# Side-chain swaps in a minibinder against a Hymenobacter protein

The target is a chemoreceptor zinc-binding domain-containing protein from Hymenobacter, possibly a single domain of it: MGAGLAVRGKGEETGPGGRPGKSSPKPGGTQCGIGLTPVAAAARRAALPTPMDEDLKREFEAARLKHILFKARLRSFLYGNDGNETPVRSADECPLGEWIRDVALPRFGRYPETRQLDQTHRRVHDEANRLMDLHQAGRADEAMRGLRAINPLTEEVLGLLNTLEHKLRKEAR

The starting binder has 66 residues: NERDYLAREARRFFEQFRRDRRERRRRRRLLGRGYSSSDEEEEEEEEEDQEEEEFQRFLRRYRRAQ

Computed backbone of the complex, before any changes:
Amino acid sequence: MGAGLAVRGKGEETGPGGRPGKSSPKPGGTQCGIGLTPVAAAARRAALPTPMDEDLKREFEAARLKHILFKARLRSFLYGNDGNETPVRSADECPLGEWIRDVALPRFGRYPETRQLDQTHRRVHDEANRLMDLHQAGRADEAMRGLRAINPLTEEVLGLLNTLEHKLRKEAR
Amino acid sequence: NERDYLAREARRFFEQFRRDRRERRRRRRLLGRGYSSSDEEEEEEEEEDQEEEEFQRFLRRYRRAQ
Repeated sequence: MGAGLAVRGKGEETGPGGRPGKSSPKPGGTQCGIGLTPVAAAARRAALPTPMDEDLKREFEAARLKHILFKARLRSFLYGNDGNETPVRSADECPLGEWIRDVALPRFGRYPETRQLDQTHRRVHDEANRLMDLHQAGRADEAMRGLRAINPLTEEVLGLLNTLEHKLRKEAR
Repeated sequence: NERDYLAREARRFFEQFRRDRRERRRRRRLLGRGYSSSDEEEEEEEEEDQEEEEFQRFLRRYRRAQ
């Protein structure tokens, strides 16, 4: 009887409050001969969002929602509901999988986290297929218990999305 | 508008999950303890509650970050 370790996931929402990144580390002296001090100008640019930064934020928000949808669809099937199995069974037909293929790999493939995301996402679907097969073979309790084994993989997908977004938005500043 | 669509779909599935969870618990109570261990039923219900809490926290984070 494998009672899963009922660890409440990380409350990913409560990172420590403000970062102490208010310091302007650049020495002021040699960078500028214009009207603004180099330190003040650099600090203002680093703090302001850019159009690229806002686009990246929107892309990764949608990607995380696509991941949430996958989890919801899988759970719904395992509870006995009907629907389109394809987005659950096929990594390539999953909305997050489509985004990885059409957006993340072409645009962000320079980061190793992008390939790790693709790989881990495929593993999630391998496991999801196993659970769906168990369920459809009448082994519903085994399939439901298998959700515990899939959770670390789905958390890894989220972590990779968060890491990749952080790196890309930092580079875009 | 993709984000609004995704959020509506996620809400719809989550509402279905709540309904399914209530039905599963009702069915267990109707079948009584003669058919299954009560410890196993309690453990399964705890896991369902934890999954709902994780899912709700996940959704609140993304709604708040909007």

The site is mostly helical. The target's L65, I68, L69 and A72 form a nonpolar strip, bordered by the positively charged K66, K71, R73 and R75, with Y79, N81 and R148 toward one end. The binder meets it with two helices. On the first, L6, E9 and F13 lie along the strip and E2 forms a salt bridge with the target's K66. On the second, F55 rests on the target's I68 and A72, while E47 and E51 pair with its R148 and R75, respectively.

Every structure and outcome here comes from computer prediction, and none from a binding experiment. Each mutant is made from, and compared with, the working design, meaning the best one so far. Swap positions always refer to the binder.

## E to D at position 43

Binding is predicted to stay about the same. This second-helix position makes no stable contact with the target as either glutamate or the shorter aspartate. The binder shifts and its R3 comes to rest on the target's E61, but the swap is not kept.

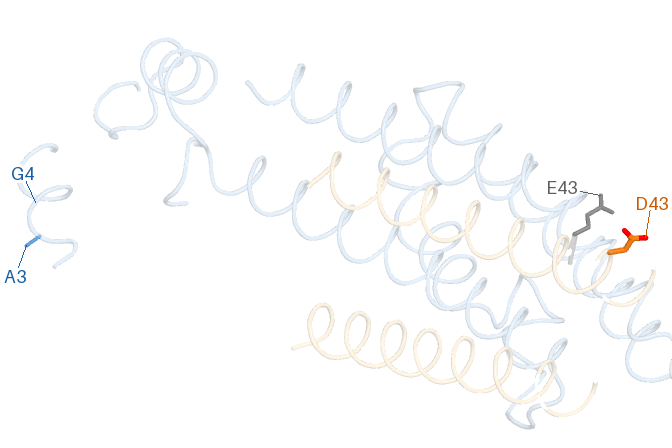
E to D at position 43, with the old side chain in gray, the new one in orange and the target's A3 and G4 in blue. Throughout, dashed lines are the polar contacts of just the one model drawn; a bond that most other predictions lack is treated as absent in the text.

## E to N at position 9

This mutant is a predicted loss. E9, on the first helix, lies against the target's L69, a reminder that a charged residue can pack through its nonpolar stem. Asparagine is neutral and one carbon shorter, so it may lack the reach. The mutant cannot be placed reliably on the target, which leaves that explanation untested.

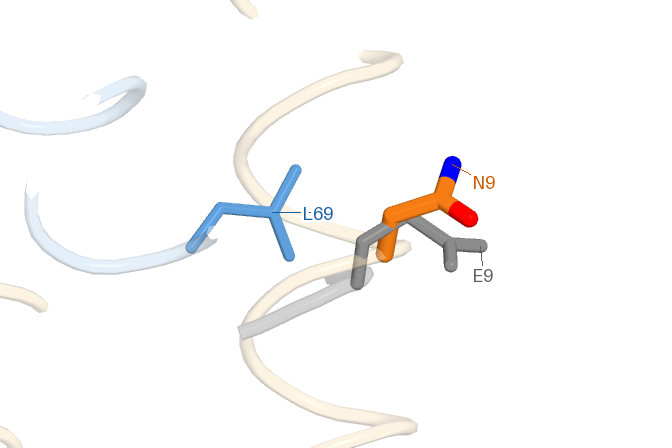
E to N at position 9, shown with the target's L69.

## L to I at position 6

Isoleucine here is predicted to impair binding. The binder's L6 nestles among the target's A62, L65 and K66, and with isoleucine no dependable binding arrangement emerges. The two residues have the same atoms but branch at different points, which suggests that shape matters at this spot.

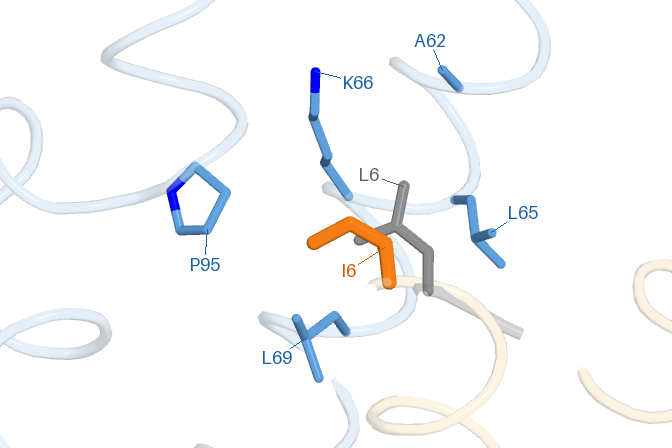
L to I at position 6, with the target's A62, L65, K66, L69 and P95.

## E to Q at position 43

Removing this charge makes no appreciable difference to predicted binding. Glutamine just grazes the target's R148, where glutamate had no lasting partner. The binder moves, bringing its R3, E54 and F55 to the target's E61, K71 and R75, respectively. These extra contacts bring no overall advantage, and E43 stays.

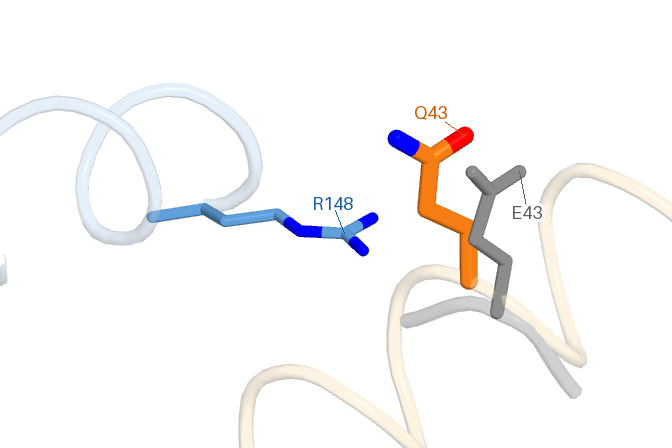
E to Q at position 43 with the target's R148, the old binder overlaid on the new pose.

## A to F at position 10

The prediction is essentially unchanged. A10, on the first helix, only brushes the target's L69, whereas phenylalanine covers L65, I68 and L69, a natural setting for a nonpolar ring. The binder's E54 also gains a salt bridge to the target's K71, but its L6 loses touch with the target's A62. The changes may offset one another, and alanine is retained.

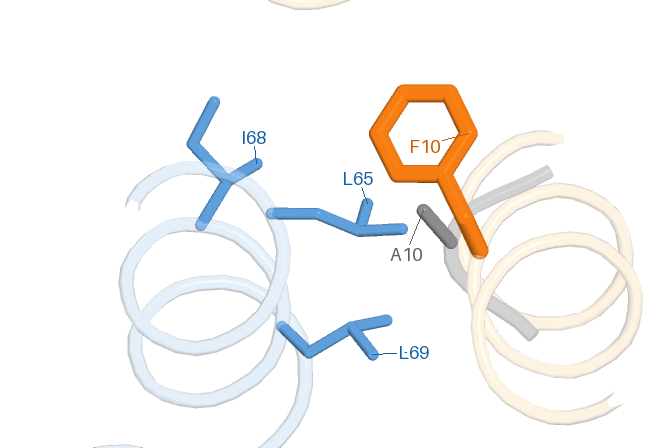
A to F at position 10, alongside the target's L65, I68 and L69.

## E to D at position 53

Predicted binding holds level. Neither acid makes a persistent contact with the target from this second-helix position, so shortening the side chain has little to disturb. The working design keeps E53.

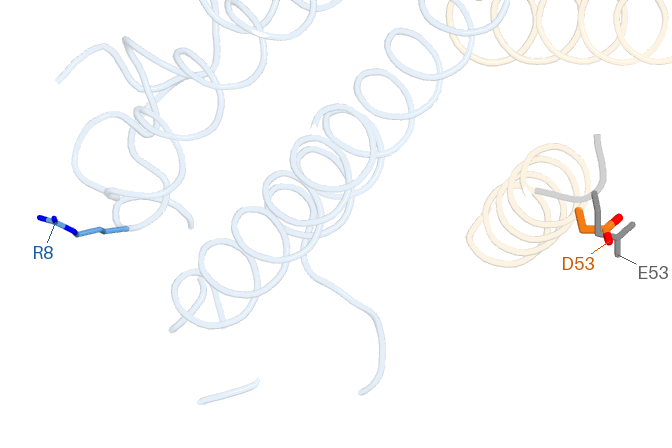
E to D at position 53, shown with the target's R8.

## A to M at position 65

Methionine brings neither a predicted gain nor a loss. Near the end of the binder's second helix, A65 lightly touches the target's K57 and E61, and methionine only skims E61. The longer nonpolar chain apparently finds nothing to settle into. A salt bridge appears between the binder's E54 and the target's K71, but the swap is set aside.

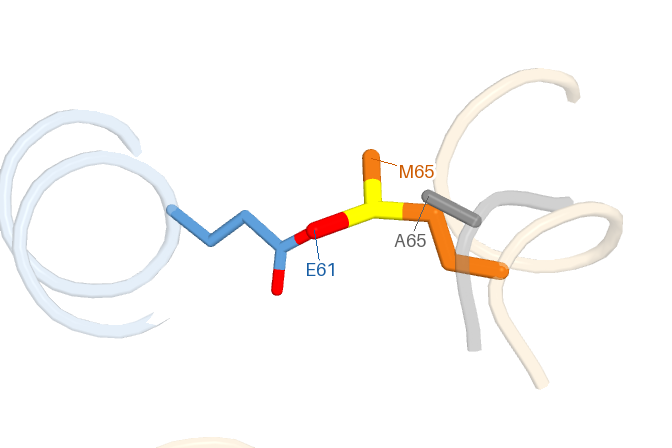
A to M at position 65 with the target's E61, the old binder overlaid on the new pose.

## L to T at position 6

The result is a predicted loss. Threonine is shorter than leucine and brings a hydroxyl group to the largely nonpolar surface formed by the target's A62, L65 and the stem of K66. That looks a poor match, though the mutant's position is too uncertain to show new contacts. L6 remains.

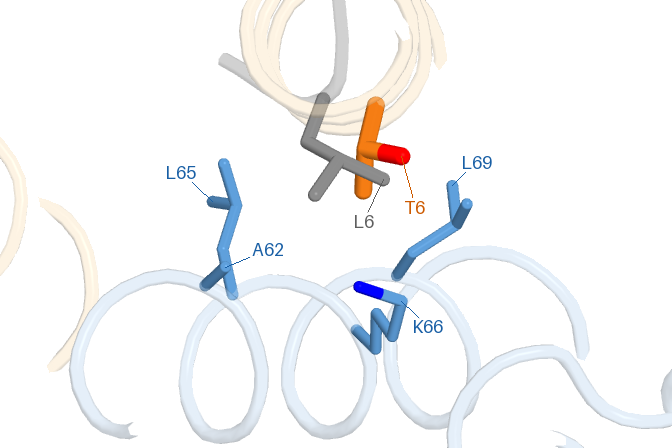
L to T at position 6, with the target's A62, L65, K66 and L69.

## R to K at position 57

Exchanging one positive residue for another leaves predicted binding much as it was. Neither holds on to the target from this second-helix position. The binder shifts and its R3 meets the target's E61, but the working design stands.

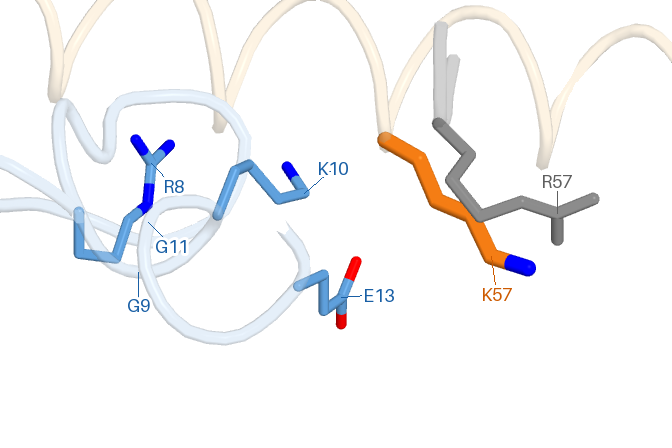
R to K at position 57, shown with the target's R8, G9, K10, G11 and E13.

## R to A at position 57

Alanine, too, is neutral in the prediction. Like arginine, it has no regular partner on the target. The binder repositions so that its E54 hydrogen-bonds to the target's N151, its F55 leans on R75 and its R61 pairs with E155. Neither length nor charge seems important at position 57 in this design, and the swap is not adopted.

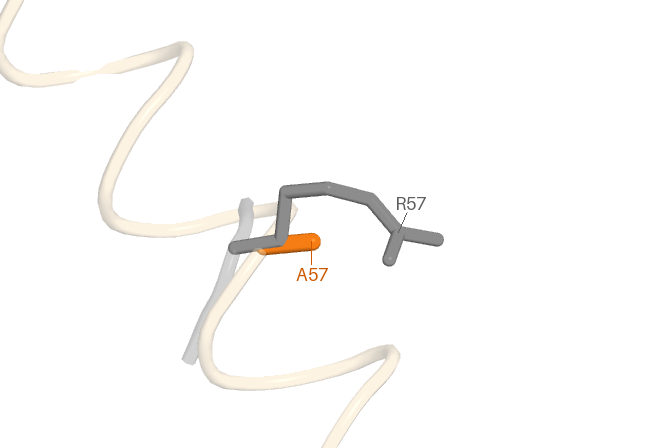
R to A at position 57, the old binder overlaid on the new pose, with no target residue close enough to draw.

## L to V at position 6

Valine is predicted to weaken binding. Leucine's packing against the target's A62, L65 and K66 gives way to an uncertain placement of the binder. Valine is nonpolar but shorter, and it branches next to the backbone, as isoleucine and threonine do. It probably cannot fill the same space.

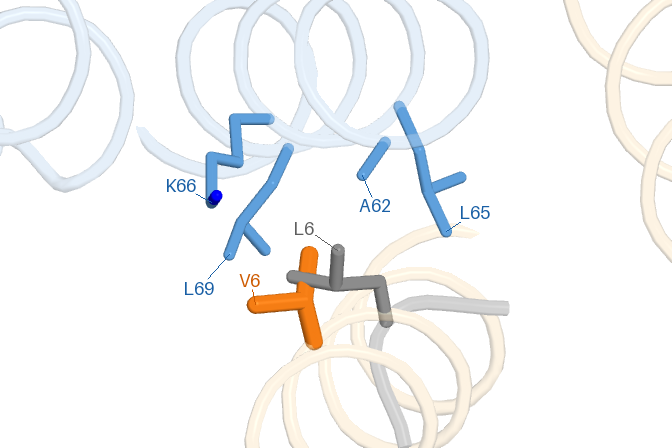
L to V at position 6, with the target's A62, L65, K66 and L69.

## L to M at position 6

Methionine also gives a predicted loss, again without a trustworthy model of the complex. It is nonpolar, unbranched and comfortable in helices, so branching near the backbone cannot explain every result here. The inference that fits all four replacements is that the target's A62, L65 and K66 suit leucine's particular shape. L6 is kept.

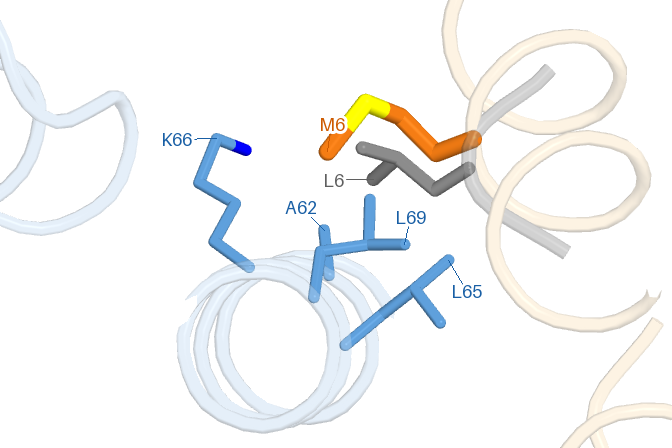
L to M at position 6, with the target's A62, L65, K66 and L69.

## E to R at position 51

Reversing this charge is predicted to impair binding. E51, on the second helix, forms a salt bridge with the target's R75. Arginine would remove that attraction and put a positive charge in an already positive neighborhood. Repulsion is a plausible cause, although the mutant has no reliable pose in which to check it.

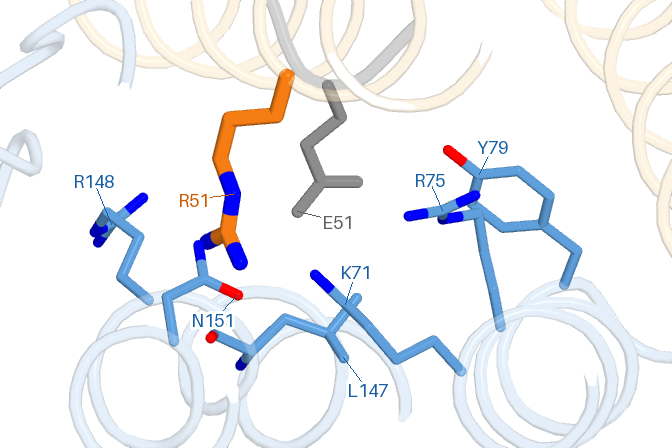
E to R at position 51, the mutant overlaid on the earlier design's pose, with the target's K71, R75, Y79 and R148 among the residues drawn.

## E to D at position 47

This swap produces a large predicted gain. E47, on the second helix, both lies against the target's R148 and forms a salt bridge with it. Aspartate keeps the bridge with a side chain one carbon shorter, and the binder shifts. Its A7 now packs against the target's L65, its E51 hydrogen-bonds to Y79 and its E54 pairs with K71.

The shorter link to R148 may let both helices sit more favorably. The E54 bridge is unlikely to be the whole explanation, since it also appears in mutants with unchanged outcomes. D47 becomes part of the working design.

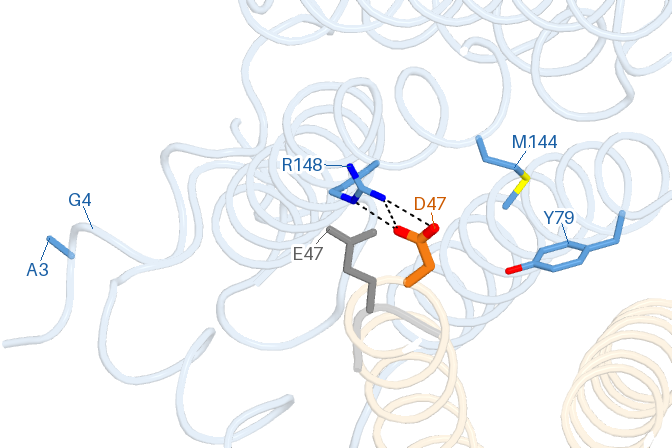
E to D at position 47, with the target's A3, G4, Y79, M144 and R148.

## R to A at position 21

Made alongside D47, this swap is predicted to improve binding further. Position 21, on the first helix, has no consistent target contact before or after. Elsewhere, the binder's R3 settles against the target's E61, and its E54 no longer sits close to the like-charged E155 of the target, though its E51 gives up the hydrogen bond to Y79.

Any benefit seems indirect. Alanine favors helices, and removing a positive charge may help near a positive site, but the contacts do not establish a cause. The working design now carries A21 and D47.

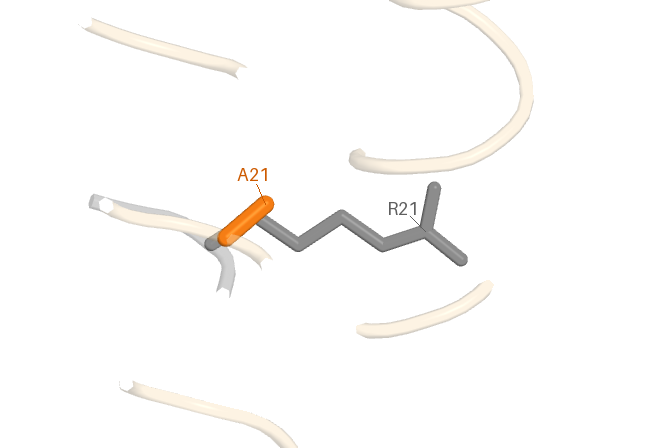
R to A at position 21, with no target residue close enough to draw.

## A to L at position 10

Leucine gives a predicted loss. It presses on the target's I68 and L69, which alanine only grazes, and the binder's Q16 and D20 gain contacts around the target's N81 and Y79. However, the binder's A7, F14 and D47 lose their packing against the target's L65, I68 and R148, respectively.

Closer local contact thus seems to come at the expense of neighboring ones. Size alone is a doubtful explanation, because the larger phenylalanine is tolerated, albeit in the starting design. A10 stays.

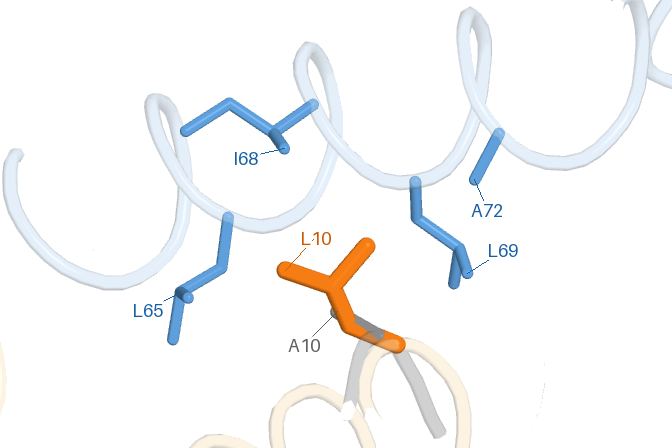
A to L at position 10, with the target's L65, I68, L69 and A72.

## E to Q at position 54

The predicted loss is large. In the working design, E54 reaches from the second helix to form salt bridges with the target's K71 and R75. Glutamine is nearly the same size but uncharged, and it merely brushes the target's E155 and L158. The binder's R3, A7 and R61 also lose packing, and new contacts from its D20 and E48 around the target's Y79 and N81 do not compensate. The negative charge appears to anchor this arrangement, so E54 is retained.

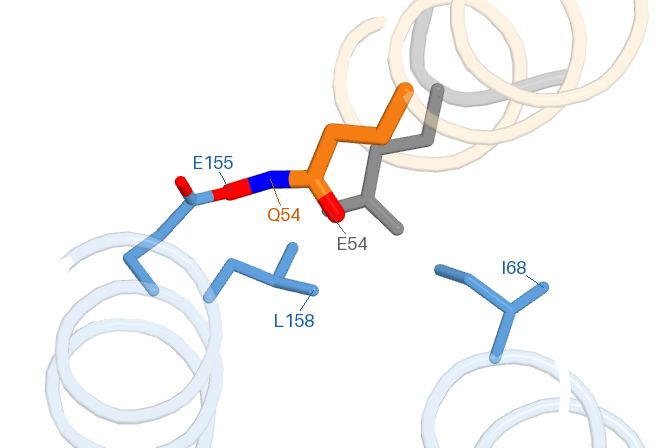
E to Q at position 54 with the target's I68, E155 and L158, the old binder overlaid on the new pose.

## L to A at position 59

This truncation is predicted to impair binding, although neither residue makes a steady contact with the target. The binder shifts: its R3, A10 and F14 gain packing on the target's L65, L69 and A72, while its A7, R61 and Y62 lose packing on L65, R64 and I68. L59 may help position the second helix against the first, but the target contacts cannot confirm that. The swap is dropped.

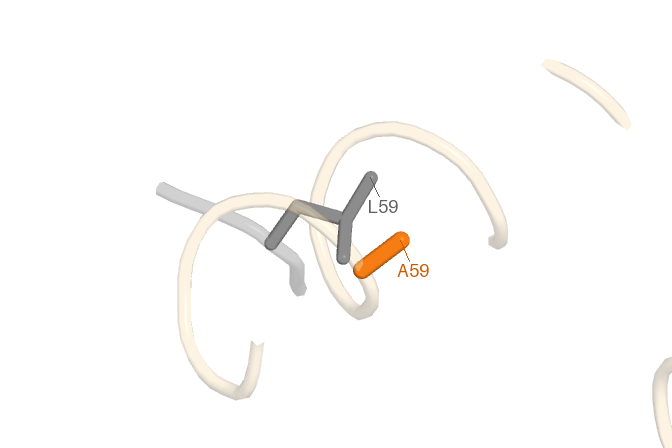
L to A at position 59, with no target residue close enough to draw.

## The final design

The best design combines E to D at position 47 with R to A at position 21: NERDYLAREARRFFEQFRRDARERRRRRRLLGRGYSSSDEEEEEEEDEDQEEEEFQRFLRRYRRAQ

It shows a large predicted gain over the start, and its interface is modelled with confidence.

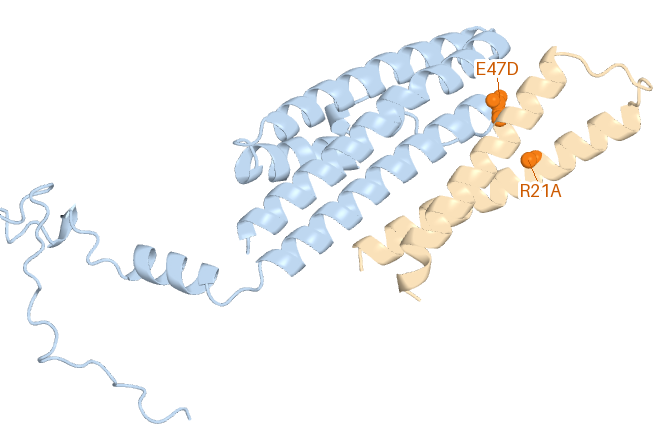
The whole final complex, with the target in pale blue, the binder in pale orange and the side chains that differ from the start as orange spheres.

## What this target wants from a binder

The predictions favor a well-fitted nonpolar face against the target's L65, I68, L69 and A72. The binder's L6 is preferred over every replacement tried, and E9 over the shorter, neutral asparagine. A7 and the aromatic F13, F14, F58 and Y62 complete this face, with F17 against the target's R75 and Y79, though no swap tests these residues.

Beside that face, the predictions favor acids opposite the target's positive residues: a short aspartate at position 47 for R148, and glutamates at position 51 for R75 and at position 54 for K71 and R75. Away from direct contact, they favor alanine over arginine at position 21 and leucine over alanine at position 59. Positions 43, 53, 57 and 65 tolerate the swaps tried in the starting design, but E43 and R57 form salt bridges with the target's R148 and E155 in the final one, so that freedom may not carry over.

The changes to avoid, by these predictions, are reshaping L6, reversing the charge at position 51, neutralizing position 54 and adding bulk at position 10 simply to make more contact.